A surface that mixes exposed leucines and a tryptophan with acidic and basic side chains poses a double problem: a binder must cover the nonpolar patches without leaving buried charges unpaired. The target here, a DUF1918 domain-containing protein from Micrococcaceae, presented such a surface to an antibody Fv. Every structure, and every gain, loss or tie described, was a computational estimate rather than a measurement.

Target: MEAQRVSTGQLRIGDHIEAWHRGKLFHRGRVTDVVPALELFWILDARTGTRKLLDPEALEIRHVEDPAQPLNRLSPA

Starting Fv, numbered sequentially along each chain: VH: QVQLVQSGAEVRKPGASVTVSCKTSGYTPAPSRIVWVRQAPGQGLEWMGVIMPESGNTYFAQKFKGRVTLTRDTSTSTVFMELSSLRSDDTAIYYCARFELEIYPDDDGHYRMFWGQGTLVTVSS VL: DIVMTQSPLSLPVTPGEAASISCRSSQSLLLSGGYSMLDWYLQKPGQSPQLLIYLASKRTTGVPHRFSGSGSGTEFTLKISRVEAEDVGVYYCMQGVRWITFGQGTKVEIK

The starting design served as the first lead. As far as predicted binding went, heavy-chain p.Leu101Val was probably detrimental. In CDR-H3, leucine had packed against target Leu53 and Leu54, whereas the shorter valine met Leu40 and Leu53. Light-chain contacts with target Pro36 and Ala37 also lapsed, suggesting that the effect spread beyond one side chain.

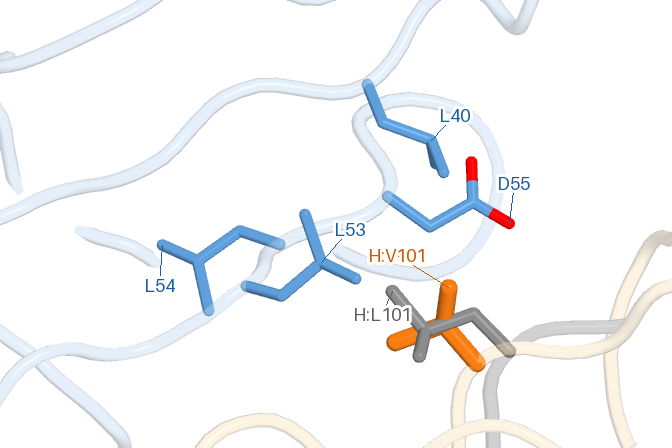
Heavy-chain p.Leu101Val, with the old side chain gray, the new one orange, and target Leu40, Leu53, Leu54 and Asp55 blue. Only one of the repeated predictions is pictured each time, with dashes for its possible hydrogen bonds; a bond that most other predictions lack is treated as absent in the text.

Our model estimated that heavy-chain p.Pro31Arg/p.Val50Thr with light-chain p.Gly33Arg greatly diminished binding. Heavy-chain Pro31 had rested on target Glu57 and Ala58, Val50 had grazed Ala37 and Leu38, and the light-chain glycine's backbone had hydrogen-bonded to target Asp33. The mutant could not be placed reliably, although both new arginines replaced residues near acids.

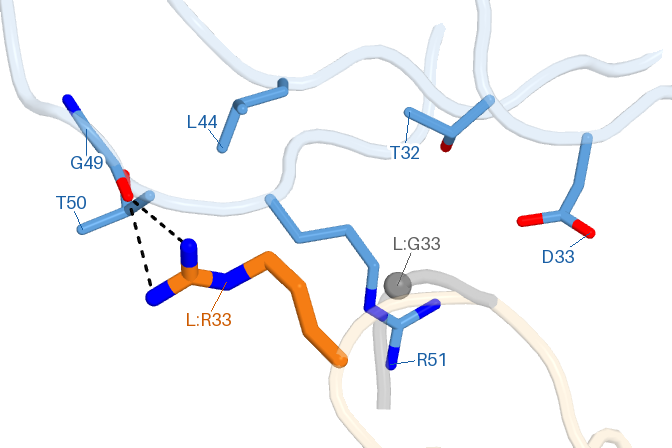
Light-chain p.Gly33Arg near target Thr32, Asp33 and Arg51.

Following heavy-chain p.Leu101Tyr, the Fv was predicted to bind far more weakly. No dependable complex emerged. A flat ring with a polar tip may have fitted poorly where leucine had met target Leu53 and Leu54.

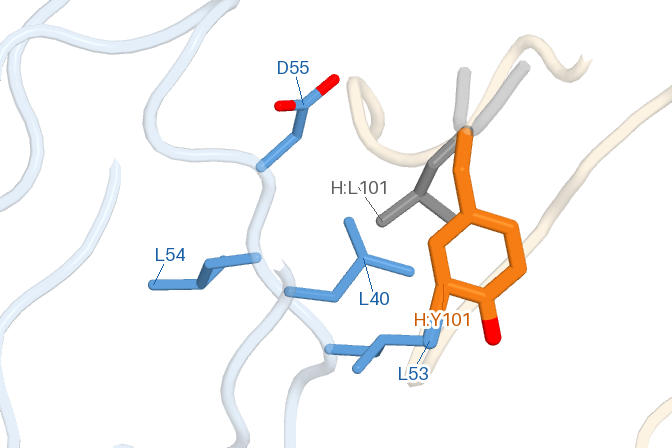
Heavy-chain p.Leu101Tyr among target Leu40, Leu53, Leu54 and Asp55.

In the calculations, heavy-chain p.Arg33Tyr/p.Tyr59Trp/p.Pro105Ile appeared to compromise binding severely, leaving the arrangement uncertain. Arg33, in CDR-H1, had formed a salt bridge with target Asp55 and hydrogen-bonded to the backbone of Leu38 and Glu39, a combination tyrosine cannot supply. However, Tyr59's hydrogen bond to target Glu39 and Pro105's packing on target Phe26 were also at stake.

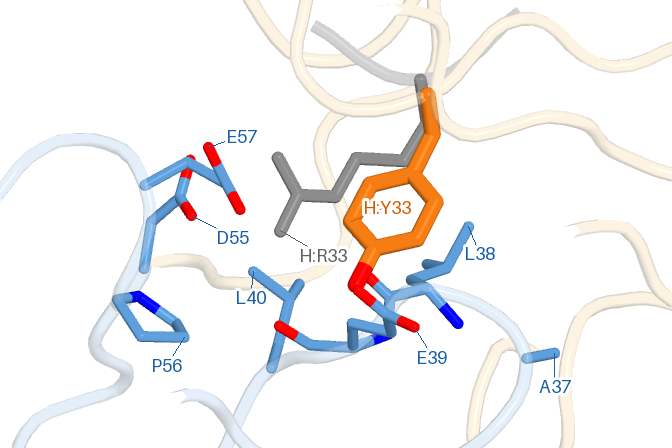
Heavy-chain p.Arg33Tyr, laid onto the earlier pose, near target Leu38, Glu39 and Asp55.

The next mutant combined heavy-chain p.Glu54Phe/p.Asn57Tyr with light-chain p.Leu31Tyr, and the predicted outcome was a steep decline. Heavy-chain Glu54 had sat near the like charge of target Glu57, heavy-chain Asn57 had hydrogen-bonded to target Glu39, and light-chain Leu31 had packed on target Asp33 and Trp42. No trustworthy structure resulted; crowding by the new rings perhaps outweighed any relief of repulsion.

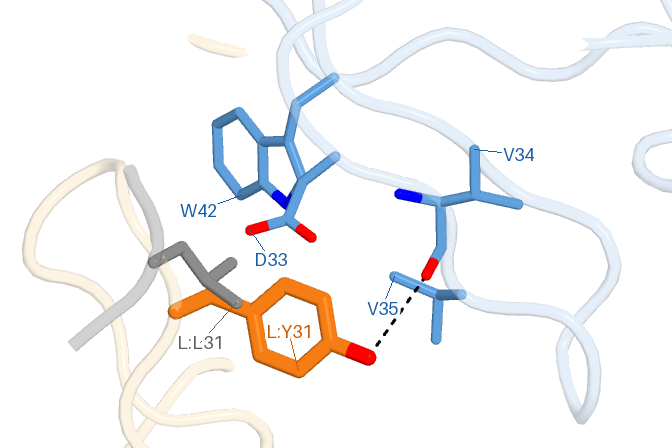
Light-chain p.Leu31Tyr beside target Asp33, Val35 and Trp42.

Heavy-chain p.Pro31Ala/p.Ser55Tyr with light-chain p.Leu55Ala yielded a much looser binder in the model, with no settled orientation. The alanines trimmed side chains that had covered target Glu57, Ala58 and Trp42, while tyrosine added bulk where serine had only brushed target Glu39 and Glu57. These effects could not be separated.

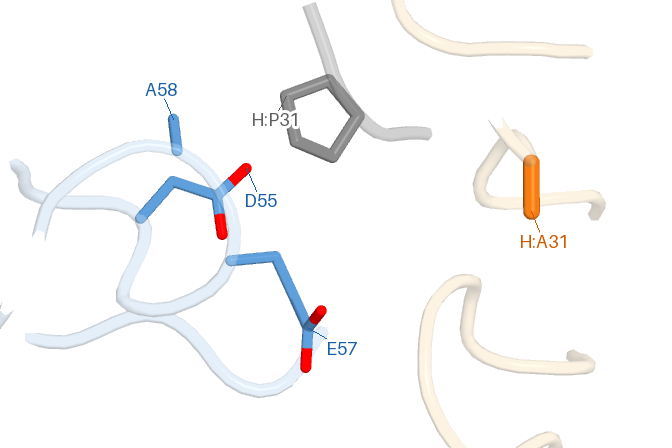
Heavy-chain p.Pro31Ala, laid onto the earlier pose, near target Asp55, Glu57 and Ala58.

For predicted binding, heavy-chain p.Phe99Val was strongly detrimental. The CDR-H3 phenylalanine had spanned target Leu38 and Leu40, and the mutant found no convincing fit. Valine is also nonpolar, so the likely shortfall was in reach and surface area.

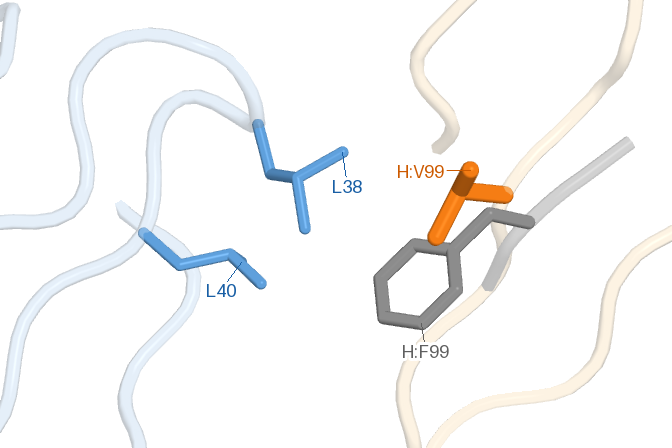
Heavy-chain p.Phe99Val facing target Leu38 and Leu40.

The model estimated that light-chain p.Arg98Gly boosted binding, and this mutant became the current lead. The CDR-L3 arginine had made no consistent target contact, and glycine merely skimmed target Pro36 and Ala37, so the contacts explained little. Removing a long, charged side chain may have let the loop settle against that helical patch.

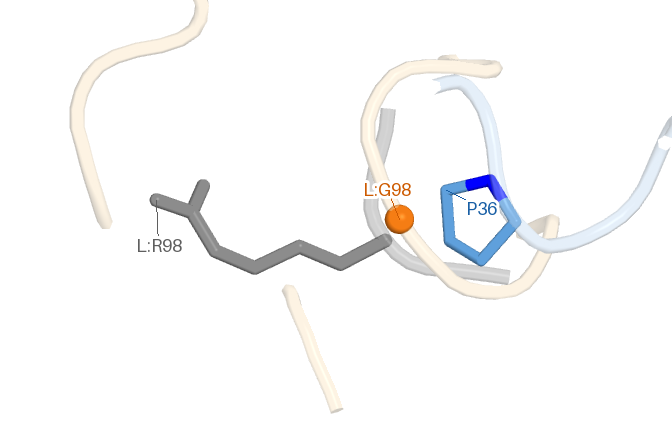
Light-chain p.Arg98Gly near target Pro36.

After heavy-chain p.Arg33Ser with light-chain p.Ser32Arg/p.Gly34Asn, predicted binding was far weaker and the complex ill-defined. Serine could not reproduce the arginine's bridge to target Asp55. In CDR-L1, larger residues replaced Ser32, whose backbone had bonded to target Asp33 and Arg51, and Gly34, which had grazed target Arg51. Either region could have been responsible.

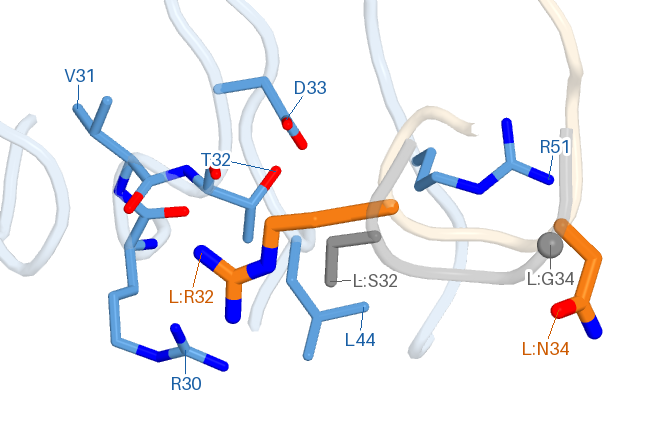
Light-chain p.Ser32Arg/p.Gly34Asn, laid onto the earlier pose, near target Thr32, Asp33 and Arg51.

By computation, heavy-chain p.Leu101Phe appeared to compromise binding sharply. Leucine had lain against target Leu53, Leu54 and Asp55; phenylalanine gave no credible placement. Since it lacks tyrosine's hydroxyl, side-chain shape seemed a better explanation than polarity for both results.

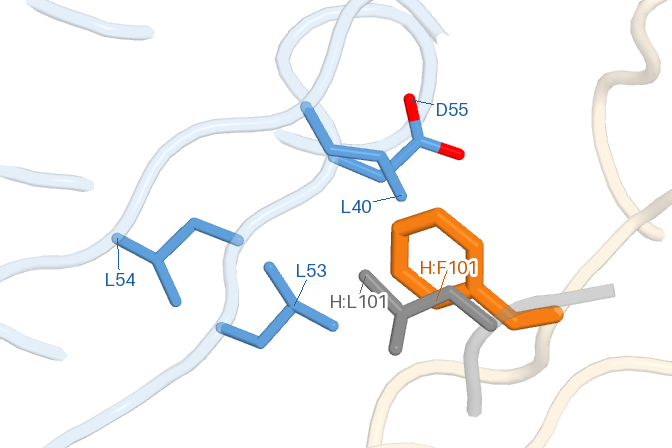
Heavy-chain p.Leu101Phe among target Leu40, Leu53, Leu54 and Asp55.

Heavy-chain p.Tyr59Arg/p.Asp107Asn was then paired with light-chain p.Leu55Ile, and the modelled outcome was a decline. Arginine turned the hydrogen bond with target Glu39 into a salt bridge, the new asparagine's backbone bonded to target Lys52, and isoleucine still covered target Trp42. Yet heavy-chain Asn57 lost its hydrogen bond to target Glu39, and heavy-chain Tyr104 its bond to target His21. The new pairings apparently did not repay the disruption.

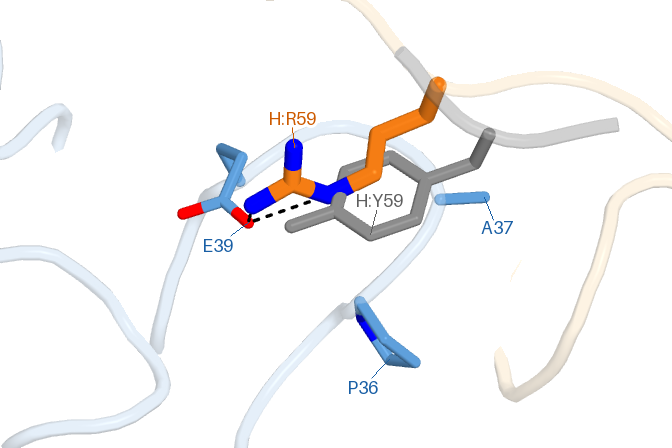
Heavy-chain p.Tyr59Arg near target Pro36, Ala37 and Glu39.

Heavy-chain p.Ile103Asn/p.Asp107Gly with light-chain p.Gly96Phe yielded a tighter predicted binder, which became the current lead. Asn103 gave up isoleucine's packing on target His21, but Gly107 formed a backbone-to-backbone hydrogen bond with target Leu53, where aspartate had only skirted the surface. Light-chain Phe96 packed on target Leu38, whereas glycine had just brushed Val35. Heavy-chain Tyr104 also gained target Ala58 and Leu59, while heavy-chain Leu101 lost Leu54 and Asp55. Main-chain pairing and added nonpolar cover plausibly helped, but no substitution was tested alone.

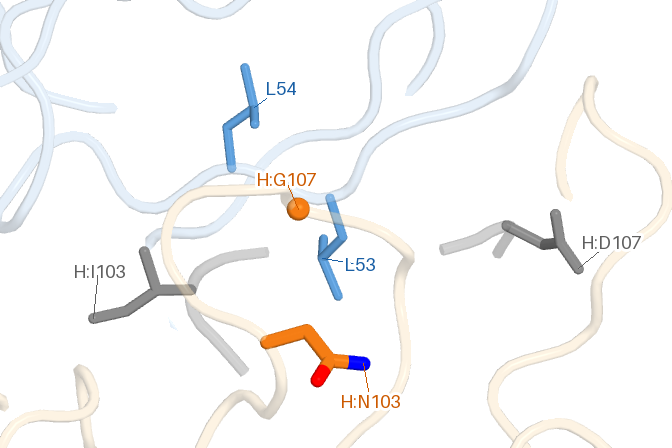
Heavy-chain p.Ile103Asn/p.Asp107Gly near target Leu53 and Leu54, with the old binder laid onto the new pose.

As far as modelled binding went, light-chain p.Tyr35Leu was neutral, and it was not kept. Leucine packed on target Trp42 and Arg51 as tyrosine had, suggesting that this CDR-L1 position did not require a ring. Light-chain Ser32 traded a hydrogen bond to target Asp33 for packing on Thr32.

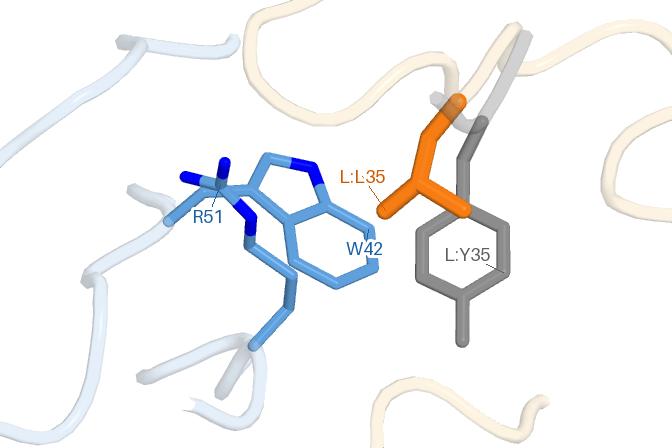
Light-chain p.Tyr35Leu against target Trp42 and Arg51.

Our model estimated that heavy-chain p.Ser55Thr with light-chain p.Gly33Ala/p.Phe96Tyr left binding essentially unchanged, so the current lead stood. Threonine exchanged serine's hydrogen bonds to target Glu57 for packing, and tyrosine still covered target Leu38. Alanine gained backbone bonds to target Asp33 and Arg51, along with packing on Trp42 and Arg51. Gains and losses may have cancelled.

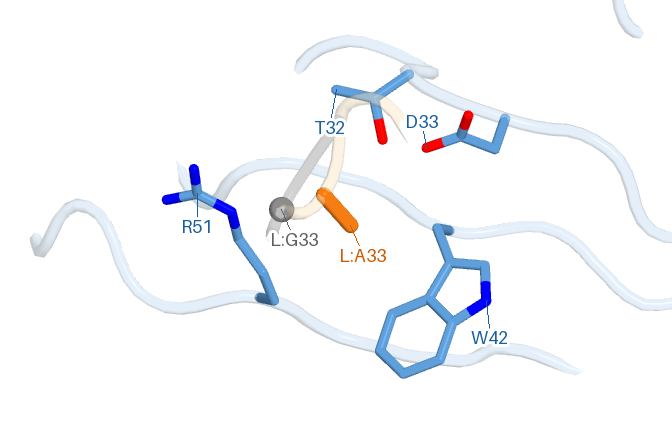
Light-chain p.Gly33Ala near target Thr32, Asp33, Trp42 and Arg51.

Following heavy-chain p.Leu101Trp, the Fv was expected to bind more weakly. Tryptophan packed on target Leu53 and hydrogen-bonded to its backbone, but missed Leu40, which leucine had reached. Heavy-chain Tyr104 also left target Ala58 and Leu59. The large ring probably displaced the surrounding loop.

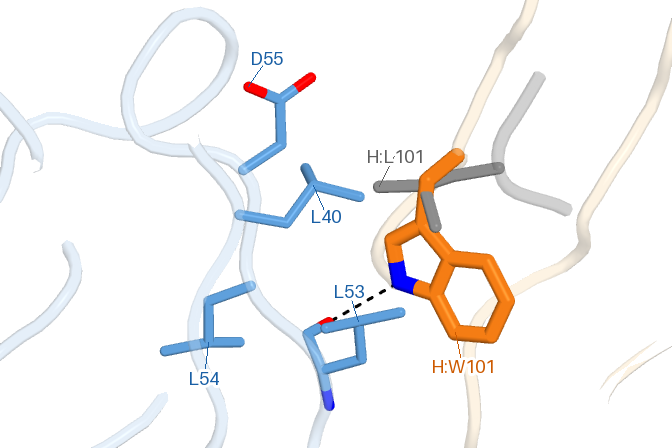
Heavy-chain p.Leu101Trp among target Leu40, Leu53, Leu54 and Asp55.

In the predictions, heavy-chain p.Glu54Arg/p.Gly109Pro with light-chain p.Leu55Glu appeared to compromise binding. Arginine kept the packing on target Glu57 and added a backbone bond, but approached the like charge of target Arg5. Proline, replacing a peripheral glycine, packed on target Trp42 and Arg51. Glutamate formed a salt bridge with target Arg51 but surrendered leucine's cover of Trp42, and light-chain Lys58 drew near that same arginine. Repulsion and lost packing may have outweighed the bridge.

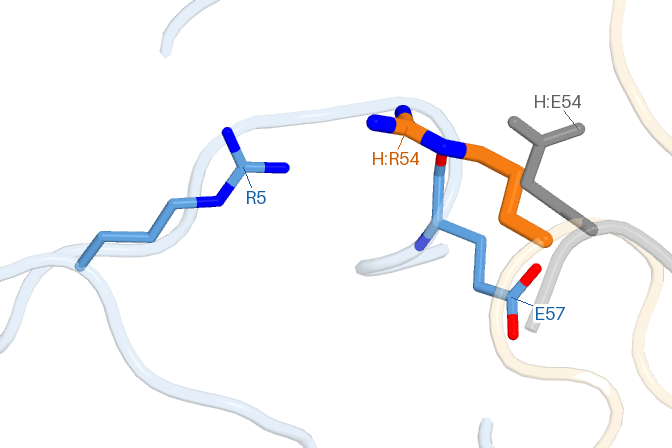
Heavy-chain p.Glu54Arg near target Arg5 and Glu57.

Another mutant carried heavy-chain p.Pro31Leu; the computed outcome was no appreciable change, and proline was retained. Proline had packed on target Asp55 and Ala58, which leucine only grazed. This CDR-H1 contact therefore seemed to contribute little.

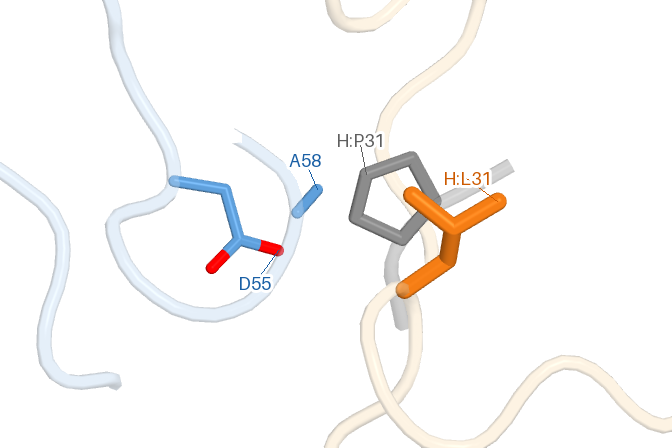
Heavy-chain p.Pro31Leu near target Asp55 and Ala58.

Heavy-chain p.Pro31Glu/p.Leu101Val with light-chain p.Ile100Thr yielded a looser predicted binder. Glutamate made no lasting contact where proline had met target Asp55 and Ala58, perhaps because the acids repelled. Valine retained target Leu40 and Leu53, but threonine largely lost isoleucine's packing on target Ala37. Several small losses may have accumulated.

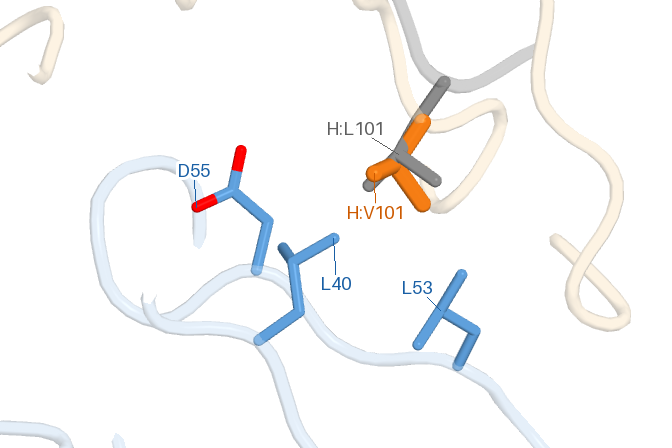
Heavy-chain p.Leu101Val near target Leu40, Leu53 and Asp55.

The best design overall carried heavy-chain p.Ile103Asn/p.Asp107Gly and light-chain p.Gly96Phe/p.Arg98Gly. It was predicted to bind far better than the start, with moderate confidence in the modelled interface.

Final Fv: VH: QVQLVQSGAEVRKPGASVTVSCKTSGYTPAPSRIVWVRQAPGQGLEWMGVIMPESGNTYFAQKFKGRVTLTRDTSTSTVFMELSSLRSDDTAIYYCARFELENYPDGDGHYRMFWGQGTLVTVSS VL: DIVMTQSPLSLPVTPGEAASISCRSSQSLLLSGGYSMLDWYLQKPGQSPQLLIYLASKRTTGVPHRFSGSGSGTEFTLKISRVEAEDVGVYYCMQFVGWITFGQGTKVEIK

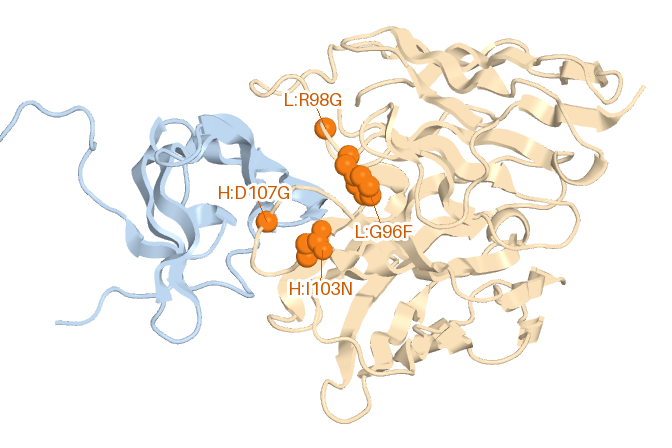
The final complex, with the target pale blue, the binder pale orange, and side chains that differ from the start as orange spheres.

The predictions favored well-fitted nonpolar cover of target Leu38, Leu40 and Leu53. The clearest preferences were phenylalanine over valine at heavy-chain 99 and leucine over aromatics, and probably valine, at heavy-chain 101. Light-chain 96 accommodated an aromatic against target Leu38, light-chain 98 did better with glycine than arginine, and glycine at heavy-chain 107 accompanied backbone pairing with target Leu53. Target Trp42 was covered by light-chain Leu31, Met37, Leu55 and either tyrosine or leucine at position 35.

Around this core, the favored design met target Glu39 with heavy-chain Asn57 and Tyr59, and target Asp55 and Glu57 with heavy-chain Arg33, though these roles were probed only in combined mutants. The predictions argued against shrinking heavy-chain Phe99, placing rings at heavy-chain 101 and, more tentatively, removing heavy-chain Arg33 or pursuing salt bridges at the expense of existing packing and hydrogen bonds.